A phenylalanine on a strand of the target, a DUF5615 domain-containing protein from Cyanobacteriota, offers an aromatic face in a site built mostly from helices and polar loops. The binder facing it is a nanobody.

Target sequence: MSAIRLYIDEDSMDKDLIRALRARNVDVITVLETETEGQLDEEQLNLATSQNRVLYSHNIADFCQLHTEFIAEGKTHAGIALLSQDYSIGEQLRAILGLIATKTAEEMQNQLEFLSKYLRNG

Starting nanobody: QVQLVESGGALVQPGGSLRLSCAASGFNFRYAYLRWYRQAPGKEREWVAGMIASINYTSYEDSVKGRFTISRDDARNTVYLQMNSLKPEDTAVYYCNVVERREYWGQGTQVTVSS

Computed backbone of the complex, before any changes:
């Protein structure tokens, strides 16, 4: 079973979060490192999927919509992890680590996860 | 602007039933994450139930599973919590919560289960 690797979308990047994740040996890449700024949400999801990375985003409504469209059209993705931007960096880190400790990359295939559950918030 | 208005809280006897409503506006109801929370006196607010309408996903806290049902009416932009077999420990203020990019909270509605 493979550990989750992350892709953080353009609107959810934070240097302190990325540093904290990498200090914990989480394999994470950002939109800036791919030079793909300004891409549509679908393009970001497809890029993350091509690299077998779970996409992390604060843009819950847009990625829920995109997930629904993918499933209806028979498309696949490597997983979507969602968390409101109203959580602190420490809370975001704890939620992401909770997902990684609980799920494998294979279990995330075509799945949409709300990470607030790892903060005792469902 | 997202607006959430809960209603339906009441005093009921143990074993009774109650349906809470949350009228919501200002977001795409189908794609948002819709949740109910509750807070009993002296306790932290706790998650009760949630749904992601677009993927037909529902989830419940263990102590309410089988007794509570979250549902929605897309035409009325309303989310519901049907509560059956109510117990005194269900006494709390119940909050509607919607997550798009940010979390939005209603003002809460009081449910009291007491003989």
């Amino acid at each position: 079973m493979s550990a989750i690797r992350l892709y953080i979308d353009e609107d959810s990047m934070d240097k302190d979060l990325i540093r904290a994740l990498r200090a914990r040996n989480v394999d994470v890449i950002t939109v800036l490192e791919t030079e793909t700024e300004g891409q549509l949400d679908e393009e970001q999801l497809n890029l993350a999927t091509s690299q077998n990375r779970v996409l992390y985003s604060h843009n819950i409504a847009d990625f829920c919509q995109l997930h629904t469209e993918f499933i209806a059209e028979g498309k696949t993705h490597a997983g979507i992890a969602l968390l409101s931007q109203d959580y602190s960096i420490g809370e975001q880190l704890r939620a992401i680590l909770g997902l990684i400790a609980t799920k494998t990359a294979e279990e995330m295939q075509n799945q949409l996860e709300f990470l607030s559950k790892y903060l005792r918030n469902g | 602007q997202v607006q959430l208005v809960e209603s339906g809280g009441a005093l009921v006897q143990p074993g009774g039933s109650l349906r809470l409503s949350c009228a919501a506006s200002g977001f795409n109801f189908r794609y948002a994450y819709l949740r109910w929370y509750r807070q009993a006196p002296g306790k932290e607010r706790e998650w009760v139930a949630g749904m992601i309408a677009s993927i037909n996903y529902t989830s419940y806290e263990d102590s309410v599973k089988g007794r509570f049902t979250i549902s929605r009416d897309d035409a009325r932009n309303t989310v519901y919590l049907q509560m059956n077999s109510l117990k005194p420990e269900d006494t709390a203020v119940y909050y509607c919560n919607v997550v798009e990019r940010r979390e939005y909270w209603g003002q809460g509605t009081q449910v009291t289960v007491s003989s």

All structures here are computed, and every effect on binding is a judgment drawn from a model's assessment of the interface, not a measurement. Numbering is sequential along each chain, without an antibody scheme, and mutations are always in the binder.

At the start, the binder's Tyr33 (CDR1) and Ile52 (CDR2) rest against that phenylalanine, Phe114, while its Tyr31 meets target Gln65. CDR3 residues 99 to 103 run past target Ile60 to loops bearing Asp11, His58 and Ser84 through Tyr87. This design is the first incumbent, the best so far, on which the next mutant is built.

## Mutant 1

What happens on changing Arg30 to Lys in CDR1 and Tyr57 to Gln in CDR2?

Prediction: Binding is expected to improve, and this mutant becomes the incumbent. Neither position holds a steady contact before or after. Elsewhere, binder Ile52 gains packing against target Leu112, and binder Glu100 loses a backbone hydrogen bond to target Ile60. These shifts do not clearly explain the gain.

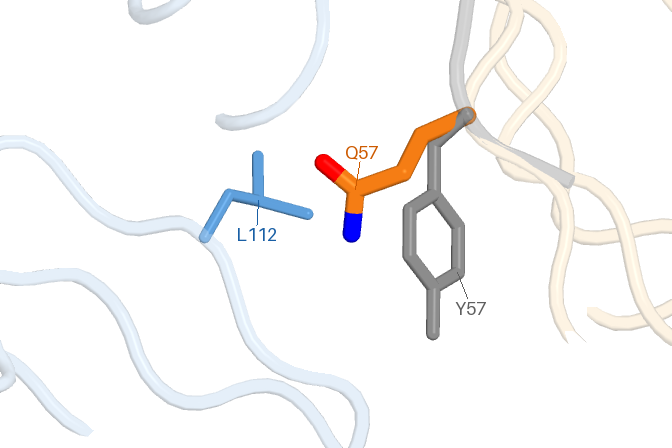
Tyr57 to Gln is shown with target Leu112, with the old side chain gray, the new one orange and the target blue. In every panel, a dashed line is a polar contact in that particular model; a bond that most other predictions lack is treated as absent in the text.

## Mutant 2

How does the binder fare with Tyr31 to Lys, Tyr33 to Glu and, in CDR2, Ile55 to Val?

Prediction: Modelled binding is far weaker, so the incumbent stays. Tyr31 had covered the target's helical Ala61, Cys64 and Gln65, and Tyr33 its Phe114 and Gly122, while Ile55 only grazed the surface. The mutant cannot be placed reliably, but flexible, charged side chains are plausibly poor substitutes for rings that supply packing.

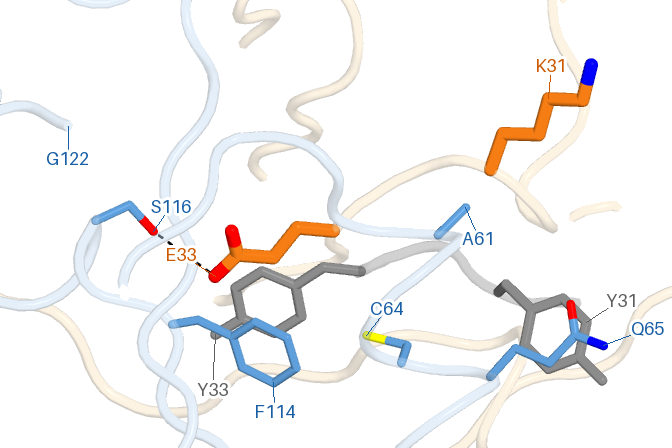
Tyr33 to Glu and Tyr31 to Lys appear with target Ala61, Cys64, Gln65 and Phe114.

## Mutant 3

What about Tyr31 to Phe, Tyr33 to Phe and, in CDR2, Ser54 to Asp?

Prediction: The combination is predicted to be very damaging, and its pose is uncertain. The rings survive, but without their hydroxyls, and Tyr33 had hydrogen-bonded to the backbone of target Gly122. Asp54 also puts a charge where serine lay against target Cys64. Any of these changes could be responsible.

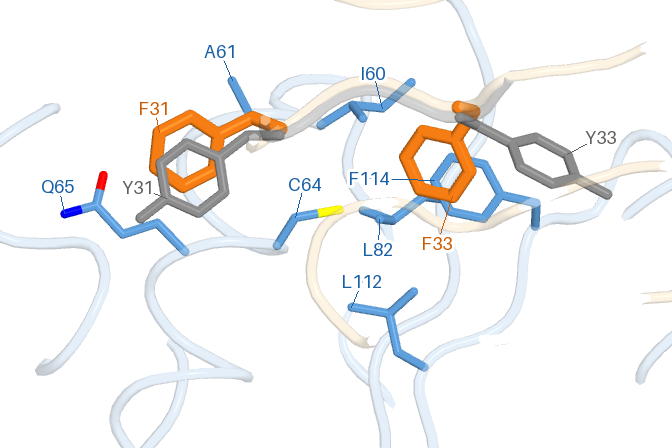
Tyr33 to Phe and Tyr31 to Phe are laid onto the incumbent's pose with target Ala61, Cys64, Gln65 and Phe114.

## Mutant 4

What follows from Tyr31 to Gln and Arg35 to Asn in CDR1, with Arg102 to His in CDR3?

Prediction: This is expected to be a much weaker binder, and no dependable complex emerges. In the incumbent, Tyr31 leans on the target helix, Arg35 hydrogen-bonds to target Ser116, and Arg102 forms a salt bridge with target Asp86. Histidine, shorter and mostly neutral, would probably not keep that bridge, though its share of the loss is unknown.

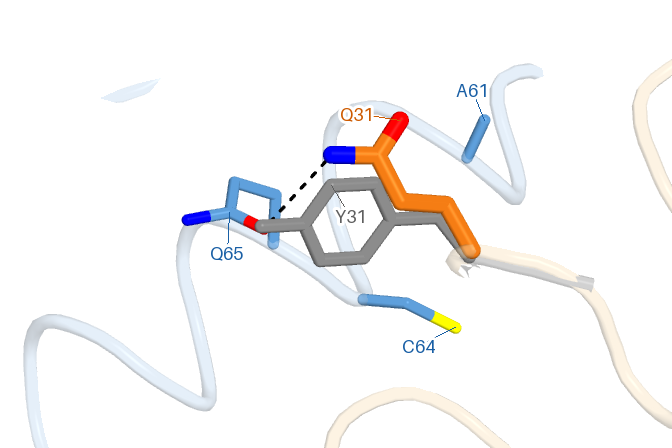
Tyr31 to Gln is drawn with target Ala61, Cys64 and Gln65.

## Mutant 5

What does one mutation in each CDR do: Ala32 to Tyr, Ile52 to Val and Glu100 to Asn?

Prediction: The predicted effect is positive, and all three carry forward. Tyr32 reaches target Ala61, whereas alanine had no steady partner. The smaller Val52 keeps target Phe114 but gives up Leu112. Glu100 only brushed the target, but Asn100 hydrogen-bonds to the backbone of target Ile60 and Ala61 and nestles against the latter. A short, neutral amide may suit this stretch of helix, although no single mutation can take the credit.

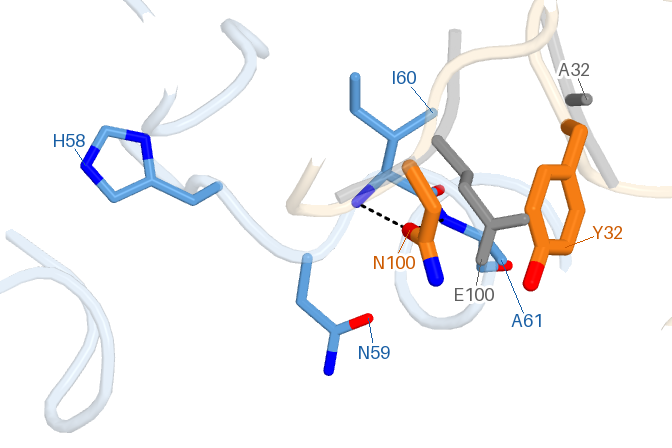
Glu100 to Asn and Ala32 to Tyr are shown with target His58, Asn59, Ile60 and Ala61.

## Mutant 6

How do Tyr33 to Val, Asn100 to Leu and Arg101 to Lys affect the interface?

Prediction: They are predicted to impair binding severely, leaving no trustworthy pose. Valine lacks the ring that met target Phe114, and leucine's side chain cannot make asparagine's hydrogen bonds. Lysine keeps the charge of Arg101 but lacks its broad guanidinium group, which may matter for reaching the backbone of target Asp11.

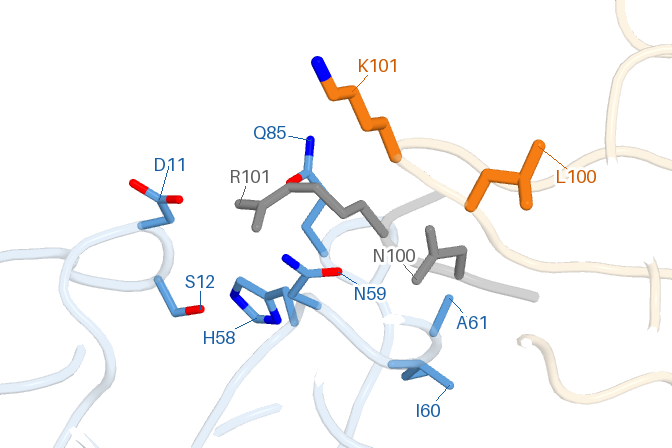
Arg101 to Lys and Asn100 to Leu are overlaid on the incumbent's pose with target Asp11, His58, Ile60, Ala61 and Gln85.

## Mutant 7

Where do Tyr31 to Val, Arg35 to Thr and Glu103 to Lys lead?

Prediction: Computed binding is much weaker, and the new contacts are uncertain. Shorter side chains replace Tyr31, which lay on the target helix, and Arg35, which bonded to the backbone of target Asn121. Glu103 had hydrogen-bonded to target Tyr87 and, through its own backbone, to Asp86. Reversing its charge may disturb that arrangement.

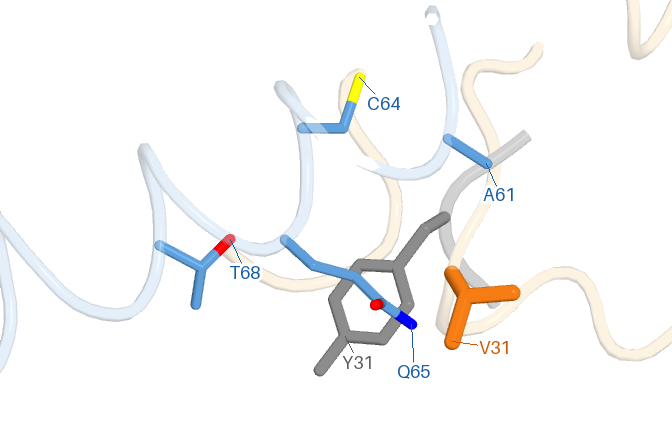
Tyr31 to Val appears with target Ala61, Cys64, Gln65 and Thr68.

## Mutant 8

Within CDR3, what is the effect of Asn100 to Asp with Arg101 to Ser?

Prediction: The predicted effect is strongly negative. Asp100 retains the hydrogen bond to the backbone of target Ala61 but loses the one to Ile60. Ser101 preserves its backbone bonds to target Ser84 and Gln85, yet arginine's bond to Asp11 and its packing against Asp11, His58 and Gln85 disappear. This suggests that backbone pairing needs support from the side chains.

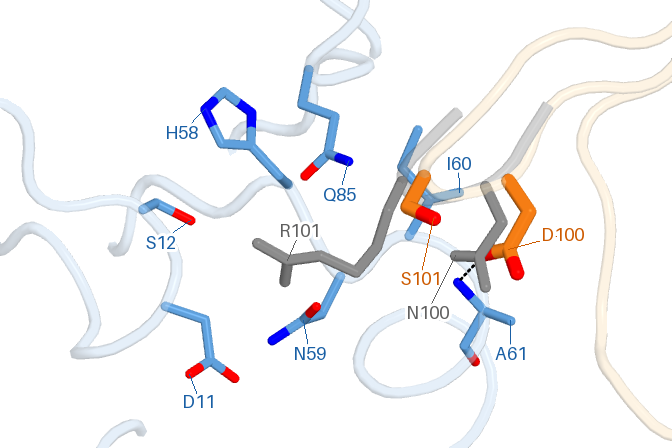
Arg101 to Ser and Asn100 to Asp are drawn with target Asp11, His58, Ile60, Ala61 and Gln85.

## Mutant 9

What would you expect from Tyr31 to Glu, Tyr33 to Gly and Glu103 to Tyr?

Prediction: The set is predicted to be highly damaging, with no reliable placement on the target. It removes the rings that covered the target's helix and Phe114, and puts a bulky ring where glutamate bonded to target Tyr87. Lost packing and crowding are both possible causes.

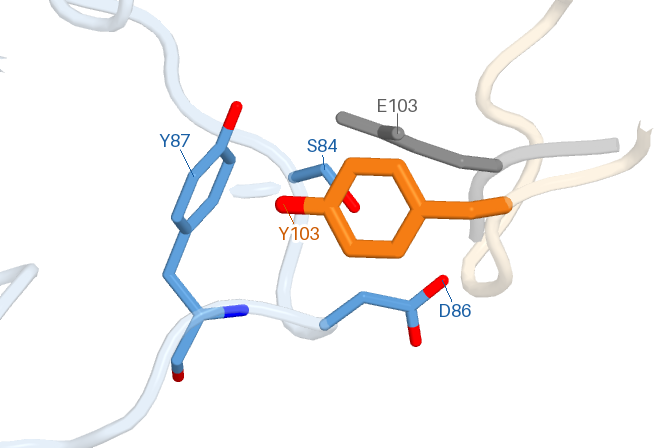
Glu103 to Tyr is laid onto the incumbent's pose with target Ser84, Asp86 and Tyr87.

## Mutant 10

How do two smaller polar residues fare, with Tyr31 to Ser and Glu103 to Asn?

Prediction: A far weaker binder is expected, and its pose is unresolved. Serine offers little of tyrosine's surface to target Ala61, Cys64 and Gln65. Asparagine can form hydrogen bonds, but it is shorter than glutamate and uncharged, so it may partner target Tyr87 less well.

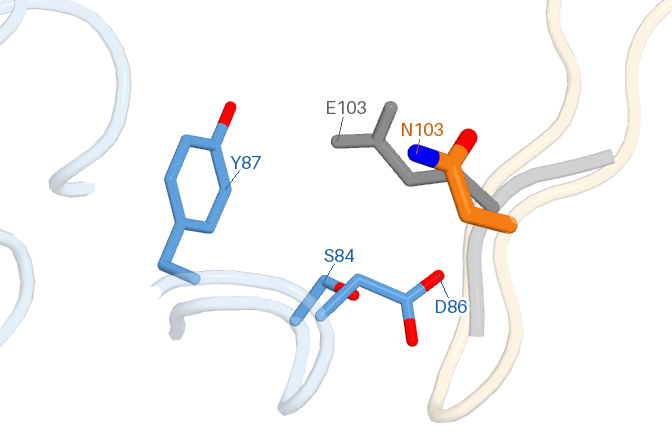
Glu103 to Asn is superimposed on the incumbent's pose with target Ser84, Asp86 and Tyr87.

## Mutant 11

What comes of Thr58 to Ile in CDR2, together with Asn100 to Glu and Arg101 to Lys?

Prediction: Predicted binding is far weaker. Binder position 58 makes no steady contact in either form. Glu100 only skims target Ile60 and Ala61, losing asparagine's hydrogen bonds. Lys101 forms a salt bridge with target Asp11 in place of arginine's bond to that residue's backbone, so a new charge pair does not guarantee a predicted gain.

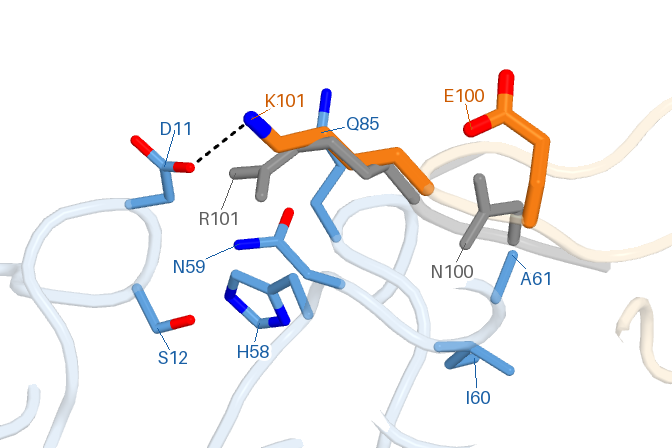
Arg101 to Lys and Asn100 to Glu are shown with target Asp11, His58, Ile60, Ala61 and Gln85.

## Mutant 12

And what of Asn100 to Glu and Arg101 to Lys on their own?

Prediction: The pair is predicted to impair binding greatly, so the previous loss does not require Ile58. Glu100 again makes only glancing contact. Lys101 now hydrogen-bonds to target Asn59 and keeps its backbone bonds to Ser84 and Gln85, but misses Asp11. The two mutations' effects remain entangled.

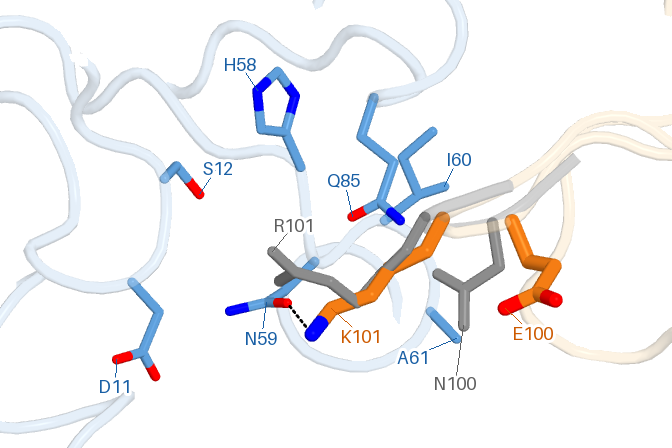
Arg101 to Lys and Asn100 to Glu appear with target Asp11, Asn59, Ile60 and Gln85.

## Mutant 13

Further along CDR3, what do Arg102 to Asn and Glu103 to Arg bring?

Prediction: The predicted effect is sharply negative, and the mutant has no dependable pose. Asparagine cannot reproduce the salt bridge from Arg102 to target Asp86, and Arg103 replaces the acceptor that bonded to target Tyr87. Moving the positive charge along by one position apparently does not compensate.

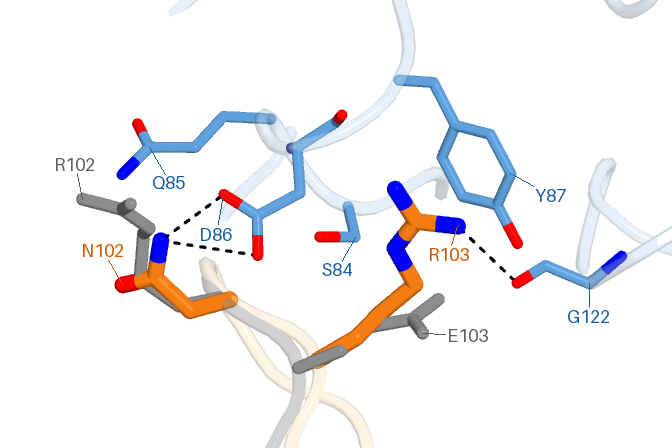
Glu103 to Arg and Arg102 to Asn are drawn with target Ser84, Gln85, Asp86 and Tyr87.

## Mutant 14

How does the design respond to Ser54 to Gly, Ile55 to Ala and Thr58 to Ile, all in CDR2?

Prediction: The trio is predicted to be advantageous and joins the incumbent. Ser54 and Ile55 had only grazed the target. Now the Gly54 backbone hydrogen-bonds to target Thr68, which Ala55 brushes, while position 58 still has no steady partner. Binder Val52 gains packing against target Cys64, and binder Gln57 bonds to the backbone of target Leu112, though Arg101 loses its backbone bond to target Ser84. Smaller side chains may let CDR2 settle against the helix.

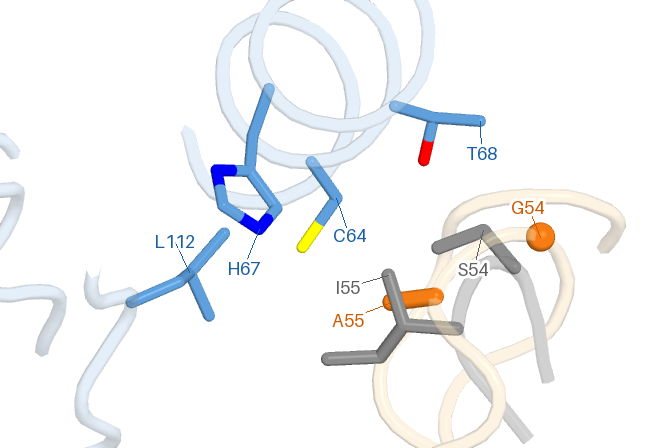
Ile55 to Ala and Ser54 to Gly are shown with target Cys64, His67, Thr68 and Leu112.

## Mutant 15

What if two starting residues return, through Gly54 to Ser and Asn100 to Glu?

Prediction: This mutant is expected to bind much more weakly and is not kept. Ser54 touches target Thr68 without glycine's hydrogen bond, and Glu100 loses the bonds to target Ile60 and Ala61. Packing also lapses between binder Tyr31 and target Cys64, and between binder Arg101 and target Gln85, although Arg101 regains its bond to Ser84. The missing hydrogen bonds to the helix are a plausible cause.

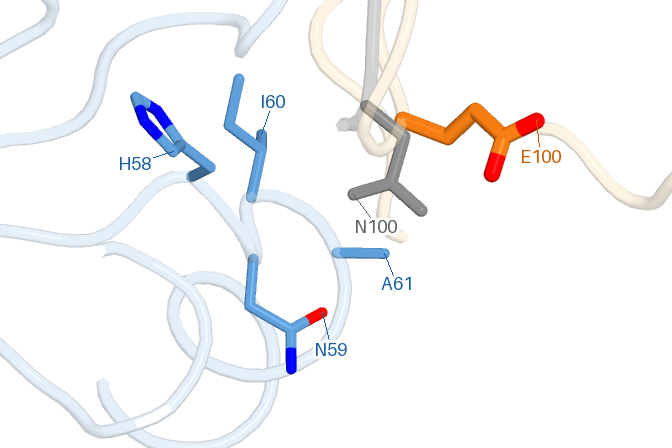
Asn100 to Glu appears with target His58, Asn59, Ile60 and Ala61.

## Mutant 16

What results from Arg35 to Asn in CDR1 and Gln57 to Tyr in CDR2?

Prediction: Modelled binding is stronger, and both mutations are kept. Arg35 had hydrogen-bonded to target Ser116 and Asn121, whereas Asn35 merely brushes Arg120. Tyr57 trades glutamine's bond to the backbone of target Leu112 for packing against Phe114. The binder's framework Trp47 shifts from target Asn121 and Gly122 to Arg120, and its Tyr33 loses the bond to Gly122. Added aromatic packing may outweigh these losses, but position 57 moves the opposite way in mutant 1, also with a predicted gain, so its preference may depend on its surroundings.

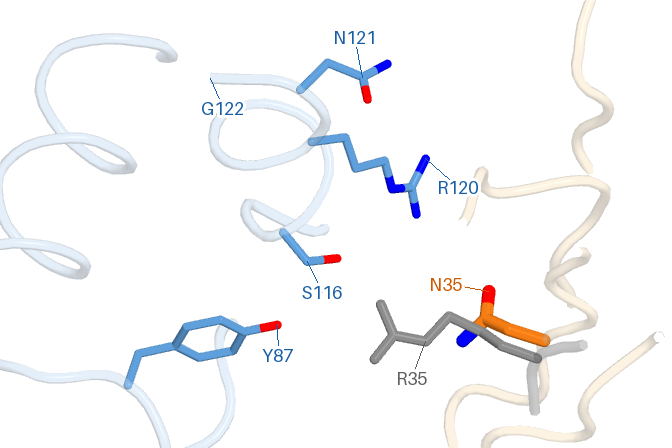
Arg35 to Asn is drawn with target Ser116, Arg120, Asn121 and Gly122.

## What the target wants

Mutant 16 is the best design overall, with predicted binding far stronger than at the start and a confidently modelled interface. It carries Lys30, Tyr32, Asn35, Val52, Gly54, Ala55, Ile58 and Asn100, with Tyr57 restored.

Final sequence: QVQLVESGGALVQPGGSLRLSCAASGFNFKYYYLNWYRQAPGKEREWVAGMVAGANYISYEDSVKGRFTISRDDARNTVYLQMNSLKPEDTAVYYCNVVNRREYWGQGTQVTVSS

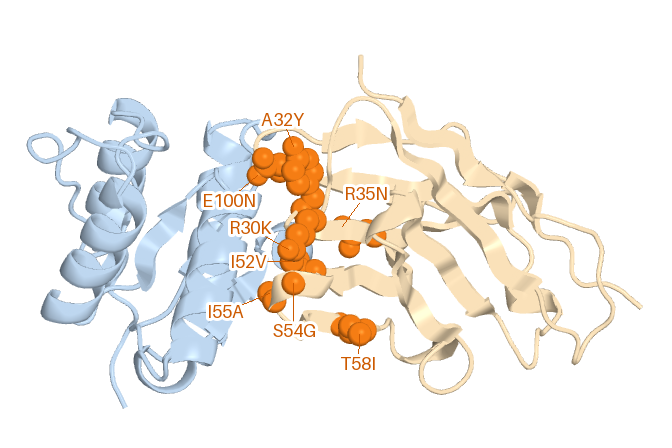
The final complex shows the target in pale blue and the binder in pale orange, with side chains that differ from the start as orange spheres.

The predictions favor aromatic and nonpolar cover for the target's helix and strand. Binder Tyr31 lies along target Ala61, Cys64, Gln65 and Thr68, with Tyr32 on target Ala61 and Val99 on target Ile60. Binder Tyr33, Val52 and Tyr57 gather around target Phe114, while Tyr33 and Trp47 also engage target Arg120. Small residues at binder positions 54 and 55 appear to suit the approach to target Thr68.

In CDR3, they favor specific polar partners: Asn100 for the backbone of target Ile60 and Ala61, Arg101 for target Asp11, His58 and Gln85, Arg102 for a salt bridge to target Asp86, and Glu103 for target Tyr87.

They disfavor replacing binder Tyr31 or Tyr33, putting an acid or leucine at position 100, shortening Arg101, or altering the charges at 102 and 103. Since every mutant combines mutations, these preferences are inferred from recurring patterns. Together, the predictions favor keeping the CDR1 tyrosines and the Asn100 to Glu103 stretch, with a compact CDR2 beside the helix.